# A nanobody against a DUF4144 family protein

The nanobody covers a surface made mostly of loops, bearing acidic and aromatic side chains and bordered by strand and helix. This surface belongs to a DUF4144 family protein from Aliamphritea, possibly a single domain of it.

Target: MMTDIRWPVLLQYEGDPELTVIRSQEEWRTEYVQHYFAAQDRLIDSAGQCFLLQQRISGQIMPHAAGVRLSLNELNDILRAHFAAAGHCCVAKMLVASVAEAVQAVEAAG

Starting nanobody: QVQLQESGGGLVQAGGSLRLSCAASERTFSDYSMGWFRQGPGKEREFAAAINGIGDITYYADSVKGRFTISRDNDKNTVYLQMNSLKPDDTAVYYCAARKTFPGSVRKLINHPDYWGQGTQVTVSS

Folding the sequences together gives this model.
Amino acid sequence: MMTDIRWPVLLQYEGDPELTVIRSQEEWRTEYVQHYFAAQDRLIDSAGQCFLLQQRISGQIMPHAAGVRLSLNELNDILRAHFAAAGHCCVAKMLVASVAEAVQAVEAAG
Amino acid sequence: QVQLQESGGGLVQAGGSLRLSCAASERTFSDYSMGWFRQGPGKEREFAAAINGIGDITYYADSVKGRFTISRDNDKNTVYLQMNSLKPDDTAVYYCAARKTFPGSVRKLINHPDYWGQGTQVTVSS
């Protein structure tokens, strides 16, 4: 299950438009396995697969496949919400073709 | 660049209440989400409560929901933690934390605070 995640990923907090990029399994292990996550917080991997963050193994959060793959429309809605929350205008024109492009857009904006 | 100073800690009996304050040295205080974290004896620091920059979104750890209330006064550059129905397990050093987040966002503070205060001790006797 952990080995099925395609990095980089987007971390999306439930109800919060601000996306976070996590670049690798090493970064996940080092920085996130002890963090606090709510029931619908999720990772969205480079293939668009979604993982929930409520399972713990030995006290460390083990991402669990949700059985859902994001459509491009859903991905672009999430990305537009991120940039609208950042105060960018004209977010309706934003369009990416992949999670990899969305990651690049989030990283470039900071 | 942001300096945070906690106050209001002390000794209190179980069932009692305390109010913590954290003063910030930042003119753009309303751009910052603020939070309270705590570290009990022999434990790792853990999240307790967070509030966004304008104060209309709050988020609480399950262990404190219903007992603790976070609030802020942006005119005084101060965030507060009202702690009611205190239990011995609430004994900890309480830390104020801050991070700029997007408007409407608070959750990134919880995992990625940028600034920390020095902490104030809260001790709850049984």

All structures and binding outcomes here are computed, not measured. Numbering is sequential along each chain, not by an antibody scheme. Each mutant is built on, and compared with, the best design so far, called the template.

## CDR3 across the acidic loop and helix

The first mutant changes K to R at position 100, F to L at 102 and L to V at 109, all in CDR3. Only F102 has steady contacts, packing against target E18, H82, A85 and A86 and hydrogen bonding to E18 through its backbone. With these installed, the binder is predicted to prove superior, and it becomes the template. L102 keeps those contacts, suggesting that leucine suffices against the small alanines, while R100 and V109 make no steady ones. Binder K108 gains packing on target T20, and binder N111 trades its hydrogen bond to target H35 for one to the Y36 backbone.

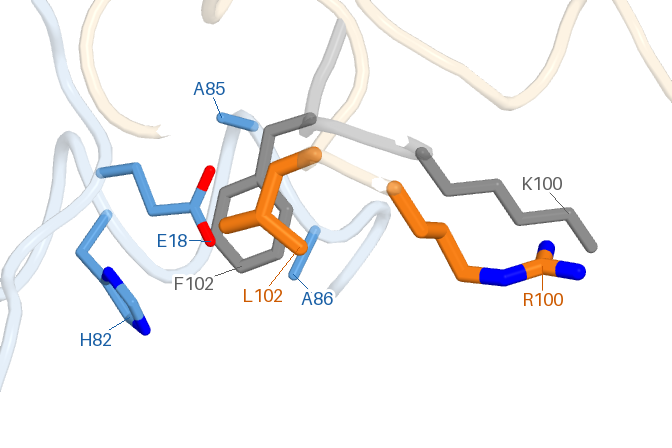
F to L at 102 and K to R at 100, with old side chains gray, new ones orange, and target E18, H82, A85 and A86 blue. Here and below, any dashes link polar atoms that lie close in one sampled model; a bond that most other predictions lack is treated as absent in the text.

Next come I to T at position 57, a CDR2 site without steady contact, and K to Y at 108. K108 packs on target E18 and T20 and forms a salt bridge with E18. Computed for this pair: weaker binding. Y108 packs on target Y13, D16, E18 and T20 and makes new hydrogen bonds, but the salt bridge is gone. Extra contacts do not guarantee a gain.

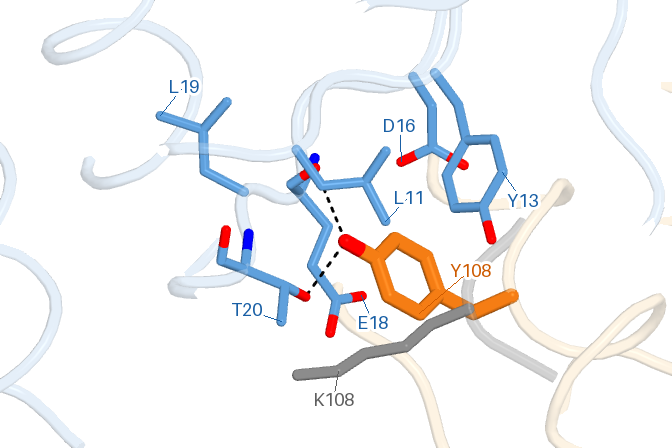
K to Y at 108, near target Y13, D16, E18 and T20.

Another mutant combines L to M at position 102, S to L at 105 and R to Y at 107. L102 covers the target helix, S105 hydrogen bonds to target D16 and E18, and R107 packs on Y13 and D16 and pairs with D41. The predicted verdict is strongly unfavorable. No reliable binding arrangement emerges, perhaps because the acidic surface loses both a small hydroxyl partner and a positive charge.

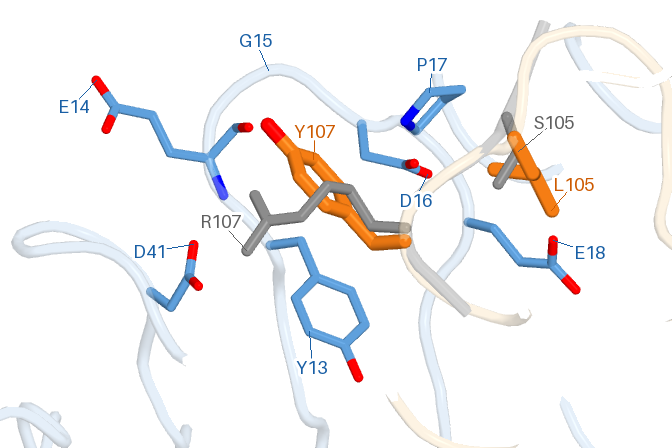
R to Y at 107 and S to L at 105, laid onto the earlier pose near target D16, E18 and D41.

K to Y at position 108 returns, now with H to T at 112. K108 pairs with target E18, while H112 packs on and hydrogen bonds to target Y32. The modelled interface is plausibly more stable, and this becomes the template. Y108 packs on target Y13, E18 and T20, hydrogen bonding to T20 and the E18 backbone. T112 only grazes target H35. Tyrosine offers a broad ring and polar tip to this mixed surface, but its value apparently depends on the accompanying mutation.

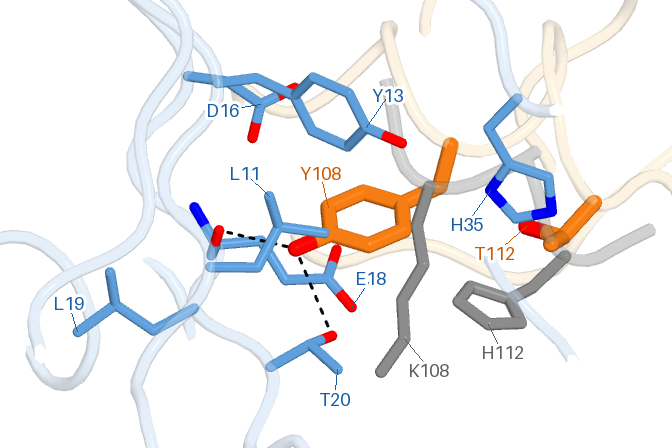
K to Y at 108 and H to T at 112, near target Y13, E18, T20 and H35.

## The CDR3 turn and the aromatic flank

P to I at position 103 is paired with N to G at 111. P103 brushes target P17 and A85, while N111 packs on target H35 and hydrogen bonds to Y13 and the Y36 backbone. The predicted interaction loses much strength against the template. The binder cannot be placed confidently. Removing proline and adding glycine may loosen the loop, and glycine has no amide side chain to offer.

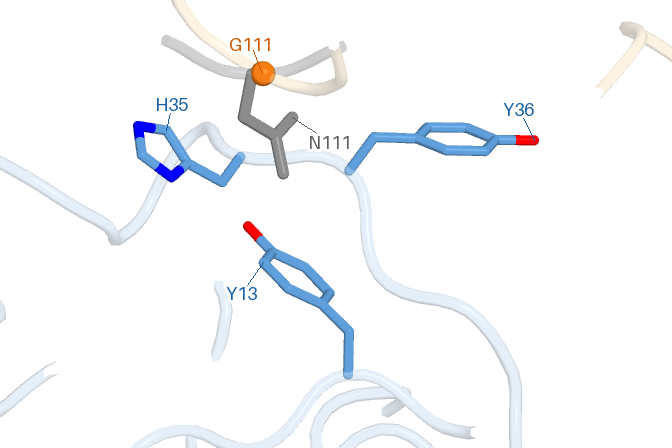
N to G at 111, laid onto the earlier pose near target Y13, H35 and Y36.

The next mutations are Y to E at position 59, T to S at 101 and S to Y at 105. Y59 lightly touches target A38, T101 skims E18, and S105 hydrogen bonds to D16 and E18. Modelled in complex, this mutant seems a much weaker binder. E59 engages target Y36 and Y105 packs on G15 and D16, but the serine's hydrogen bonds vanish, as do those from the backbone of binder residues 102, 106 and 107. The bulky ring may displace the turn.

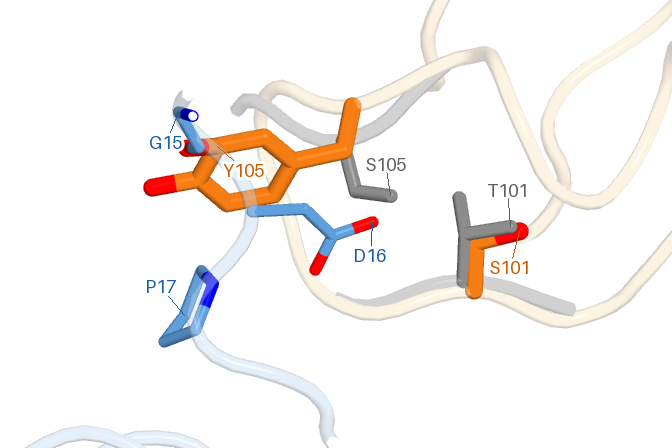
S to Y at 105 and T to S at 101, with the old binder laid onto the new pose near target G15, D16 and P17.

Now consider G to A at position 104, Y to W at 108 and N to R at 111. G104 grazes target P17, Y108 lies against Y13, E18 and T20, and N111 engages Y13, H35 and Y36. With these installed, the binder is expected to prove far inferior. Its placement is uncertain. Every replacement is larger, so crowding is plausible.

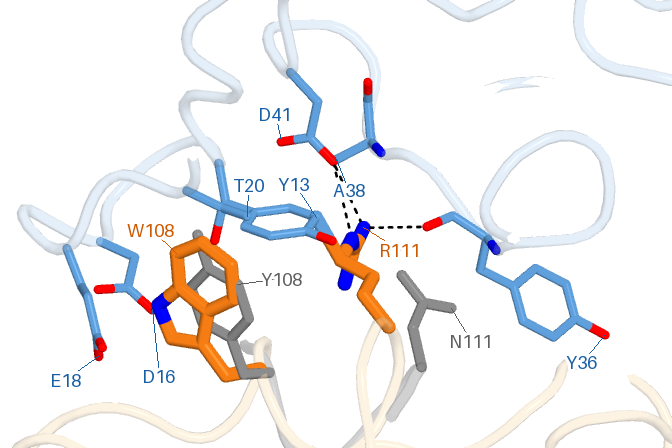
Y to W at 108 and N to R at 111, near target Y13, E18, T20 and Y36.

Y to W at position 108 also appears with V to I at 106. V106 bonds through its backbone to target D16, and Y108 hydrogen bonds to T20 and the E18 backbone. Computed for this pair: much weaker binding. I106 keeps its bond, and W108 extends its packing to target L11 but loses the T20 hydrogen bond. Added surface may not compensate for the missing hydroxyl.

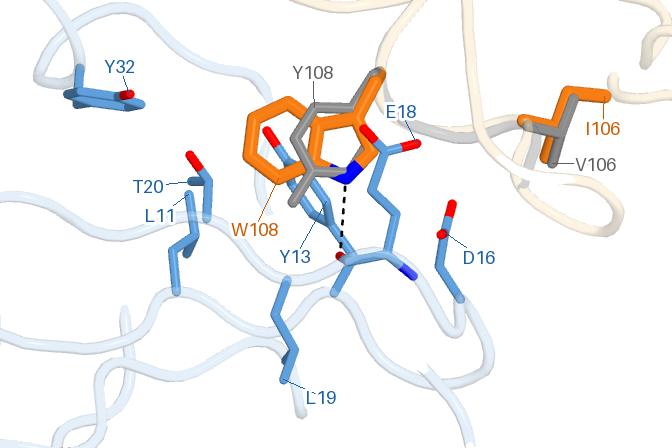
Y to W at 108 and V to I at 106, near target L11, Y13, D16, E18 and T20.

## CDR2 and the two ends of CDR3

I to T at position 57 returns, alongside R to K at 99. Neither old residue touches the target steadily. The predicted verdict is favorable, and both mutations enter the template. The new residues make no steady contact either, so contacts do not explain the gain.

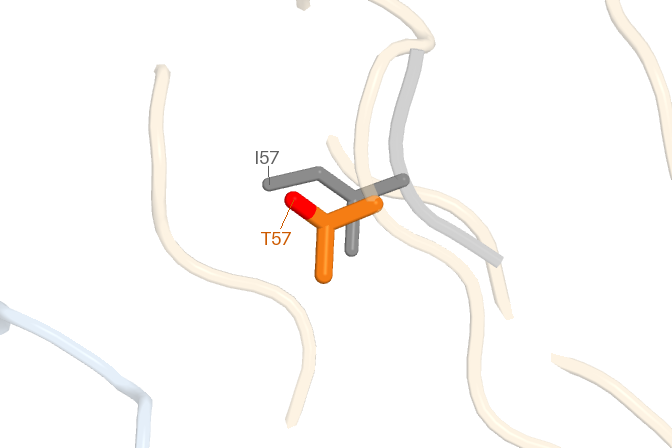
I to T at 57, with no target residue close enough to draw.

S to R at position 105 comes with Y to F at 108. The old residues hydrogen bond to target D16 and E18, and to E18 and T20, respectively. The modelled interface is plausibly far less stable. No dependable complex results. Both hydroxyls are gone, and arginine, though complementary in charge, may be too long for the serine's place.

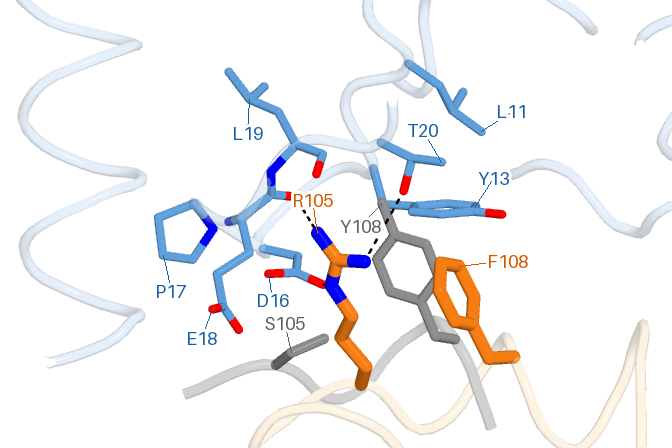
Y to F at 108 and S to R at 105, near target D16, E18 and T20.

Y to R at position 59 accompanies Y to N at 108. In this template Y59 packs on and hydrogen bonds to target Y36, while Y108 covers Y13, E18 and T20. The predicted interaction is far weaker than the template's. The binding geometry is unresolved, possibly because aromatic packing is removed at separate sites.

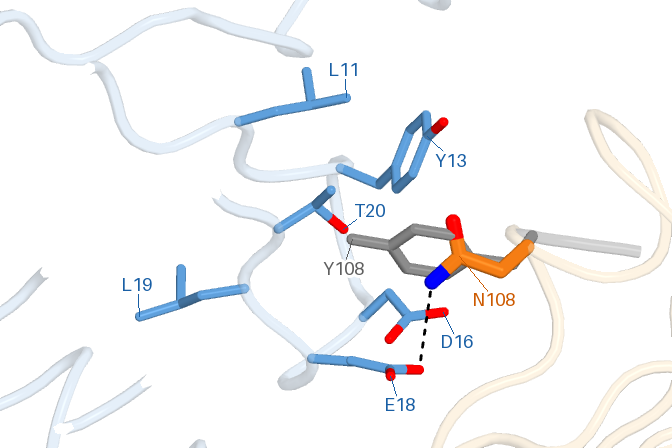
Y to N at 108, near target Y13, E18 and T20.

## The CDR3 side chains around target Y13

The next pair is R to W at position 107 and Y to S at 108. Both old residues pack on target Y13, and R107 forms the salt bridge with D41. Modelled with the target, this mutant seems a much weaker binder. It finds no convincing position. Tryptophan cannot supply the charge, nor serine the ring.

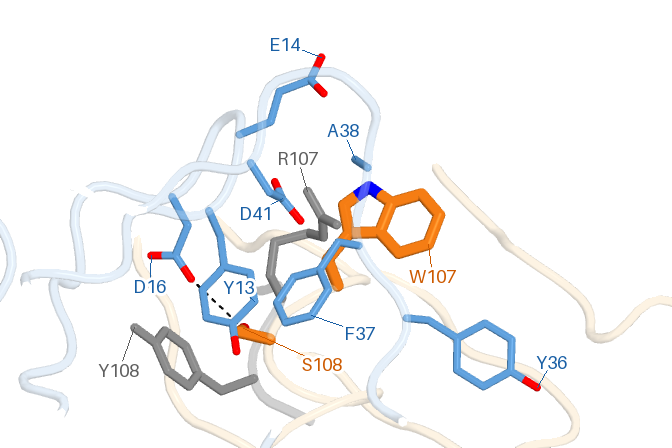
R to W at 107 and Y to S at 108, near target Y13, D16 and D41.

P to E at position 103 joins R to D at 107. P103 grazes target A85, and R107 contacts Y13, D16 and D41. With these installed, the binder is predicted to prove far inferior. No trustworthy pose appears, consistent with repulsion between the added carboxylates and the acidic target.

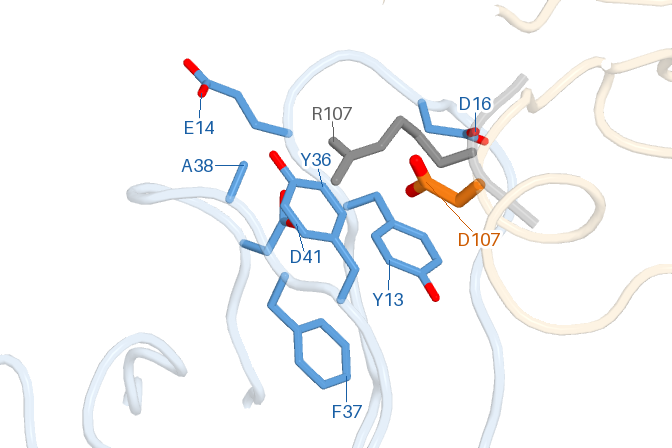
R to D at 107, laid onto the earlier pose near target Y13, D16 and D41.

L to F at position 102 is combined with Y to P at 108. L102 covers target E18 and the helix, and Y108 spans Y13, E18 and T20. Computed for this pair: weaker binding. F102 keeps the leucine's contacts, but P108 retains only packing on target Y13. Binder F47 replaces Y59 against target Y36, and binder N111 and T112 reach Y32. This rearrangement may cushion the loss.

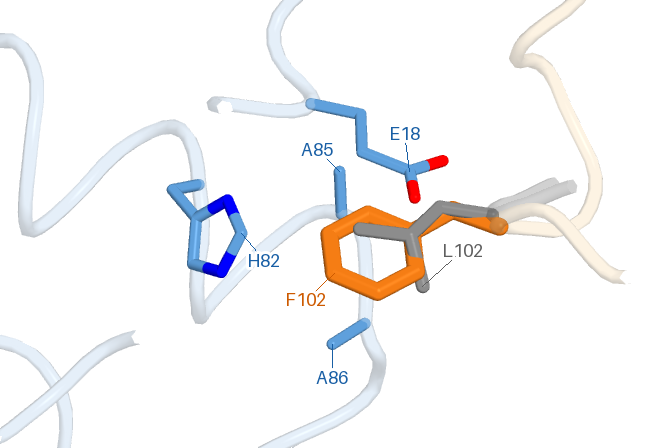
L to F at 102, near target E18, H82, A85 and A86.

## The helical patch and the loop margins

Another mutant changes T to P at position 101, L to Y at 102 and N to R at 111. T101 skims target E18, L102 rests on the helix, and N111 engages Y13, H35 and Y36. The predicted verdict is strongly unfavorable. The complex is poorly defined. Proline may distort the loop, or the larger side chains may crowd it.

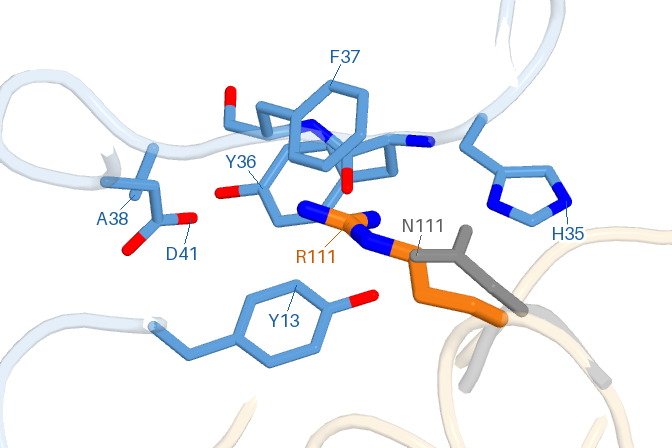
N to R at 111, laid onto the earlier pose near target Y13, H35 and Y36.

L to F at position 102 is next paired with T to N at 112. L102 contacts target E18, H82, A85 and A86, while T112 brushes H35. The modelled interface is plausibly far less stable. The new residues make the same contacts as the old, leaving the large drop unexplained.

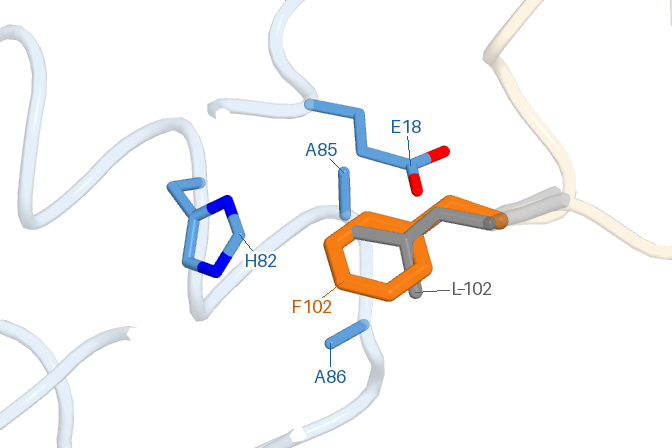
L to F at 102, beside target E18, H82, A85 and A86.

V to F at position 106 comes with Y to V at 108. V106 bonds through its backbone to target D16, and Y108 engages Y13, E18 and T20. The predicted interaction loses much strength against the template. F106 adds packing on target G15 and D16, but V108 makes no hydrogen bonds and loses T20. Binder Y59 also loses its hydrogen bond to target Y36, which binder F47 now packs against. Nonpolar packing seems a poor substitute here.

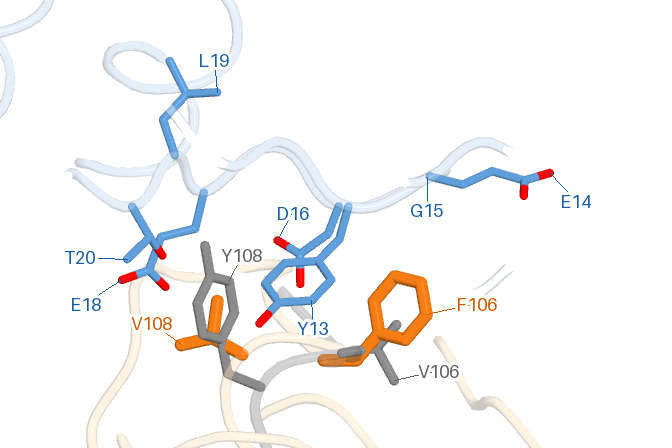
Y to V at 108 and V to F at 106, near target Y13, G15, D16 and E18.

## The interface as a whole

The best design carries T57, K99, R100, L102, Y108, V109 and T112. It is predicted to bind far better than the start, with a confidently modelled interface.

Final nanobody: QVQLQESGGGLVQAGGSLRLSCAASERTFSDYSMGWFRQGPGKEREFAAAINGIGDTTYYADSVKGRFTISRDNDKNTVYLQMNSLKPDDTAVYYCAAKRTLPGSVRYVINTPDYWGQGTQVTVSS

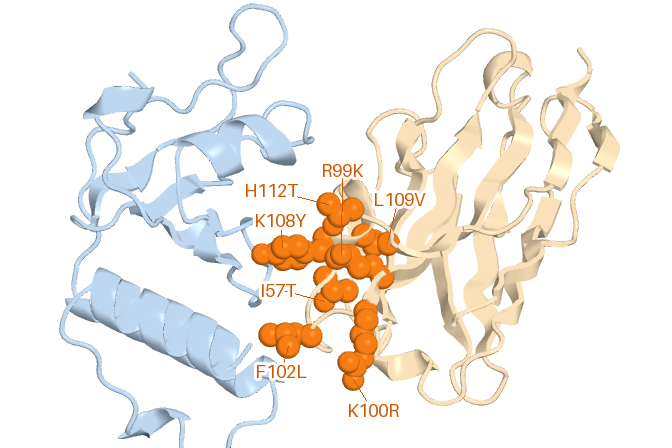
The final complex, with the target pale blue, the binder pale orange and side chains that differ from the start as orange spheres.

Because mutations come in groups, preferences at single positions are inferences. The predictions favor a CDR3 that meets target D16 and E18 with backbone hydrogen bonds from positions 102, 106 and 107, and with a small hydroxyl side chain at 105. They favor leucine at 102 against the helix, arginine at 107 for target D41, and tyrosine at 108, accompanied by T112, across target Y13, E18 and T20. A compact amide at 111 and tyrosine at 59 complete the contact around target Y36. They disfavor combinations that enlarge positions 104 to 106, replace P103 or N111, remove the charge at 107 or the tyrosine at 108, or bring acidic side chains to this already acidic surface.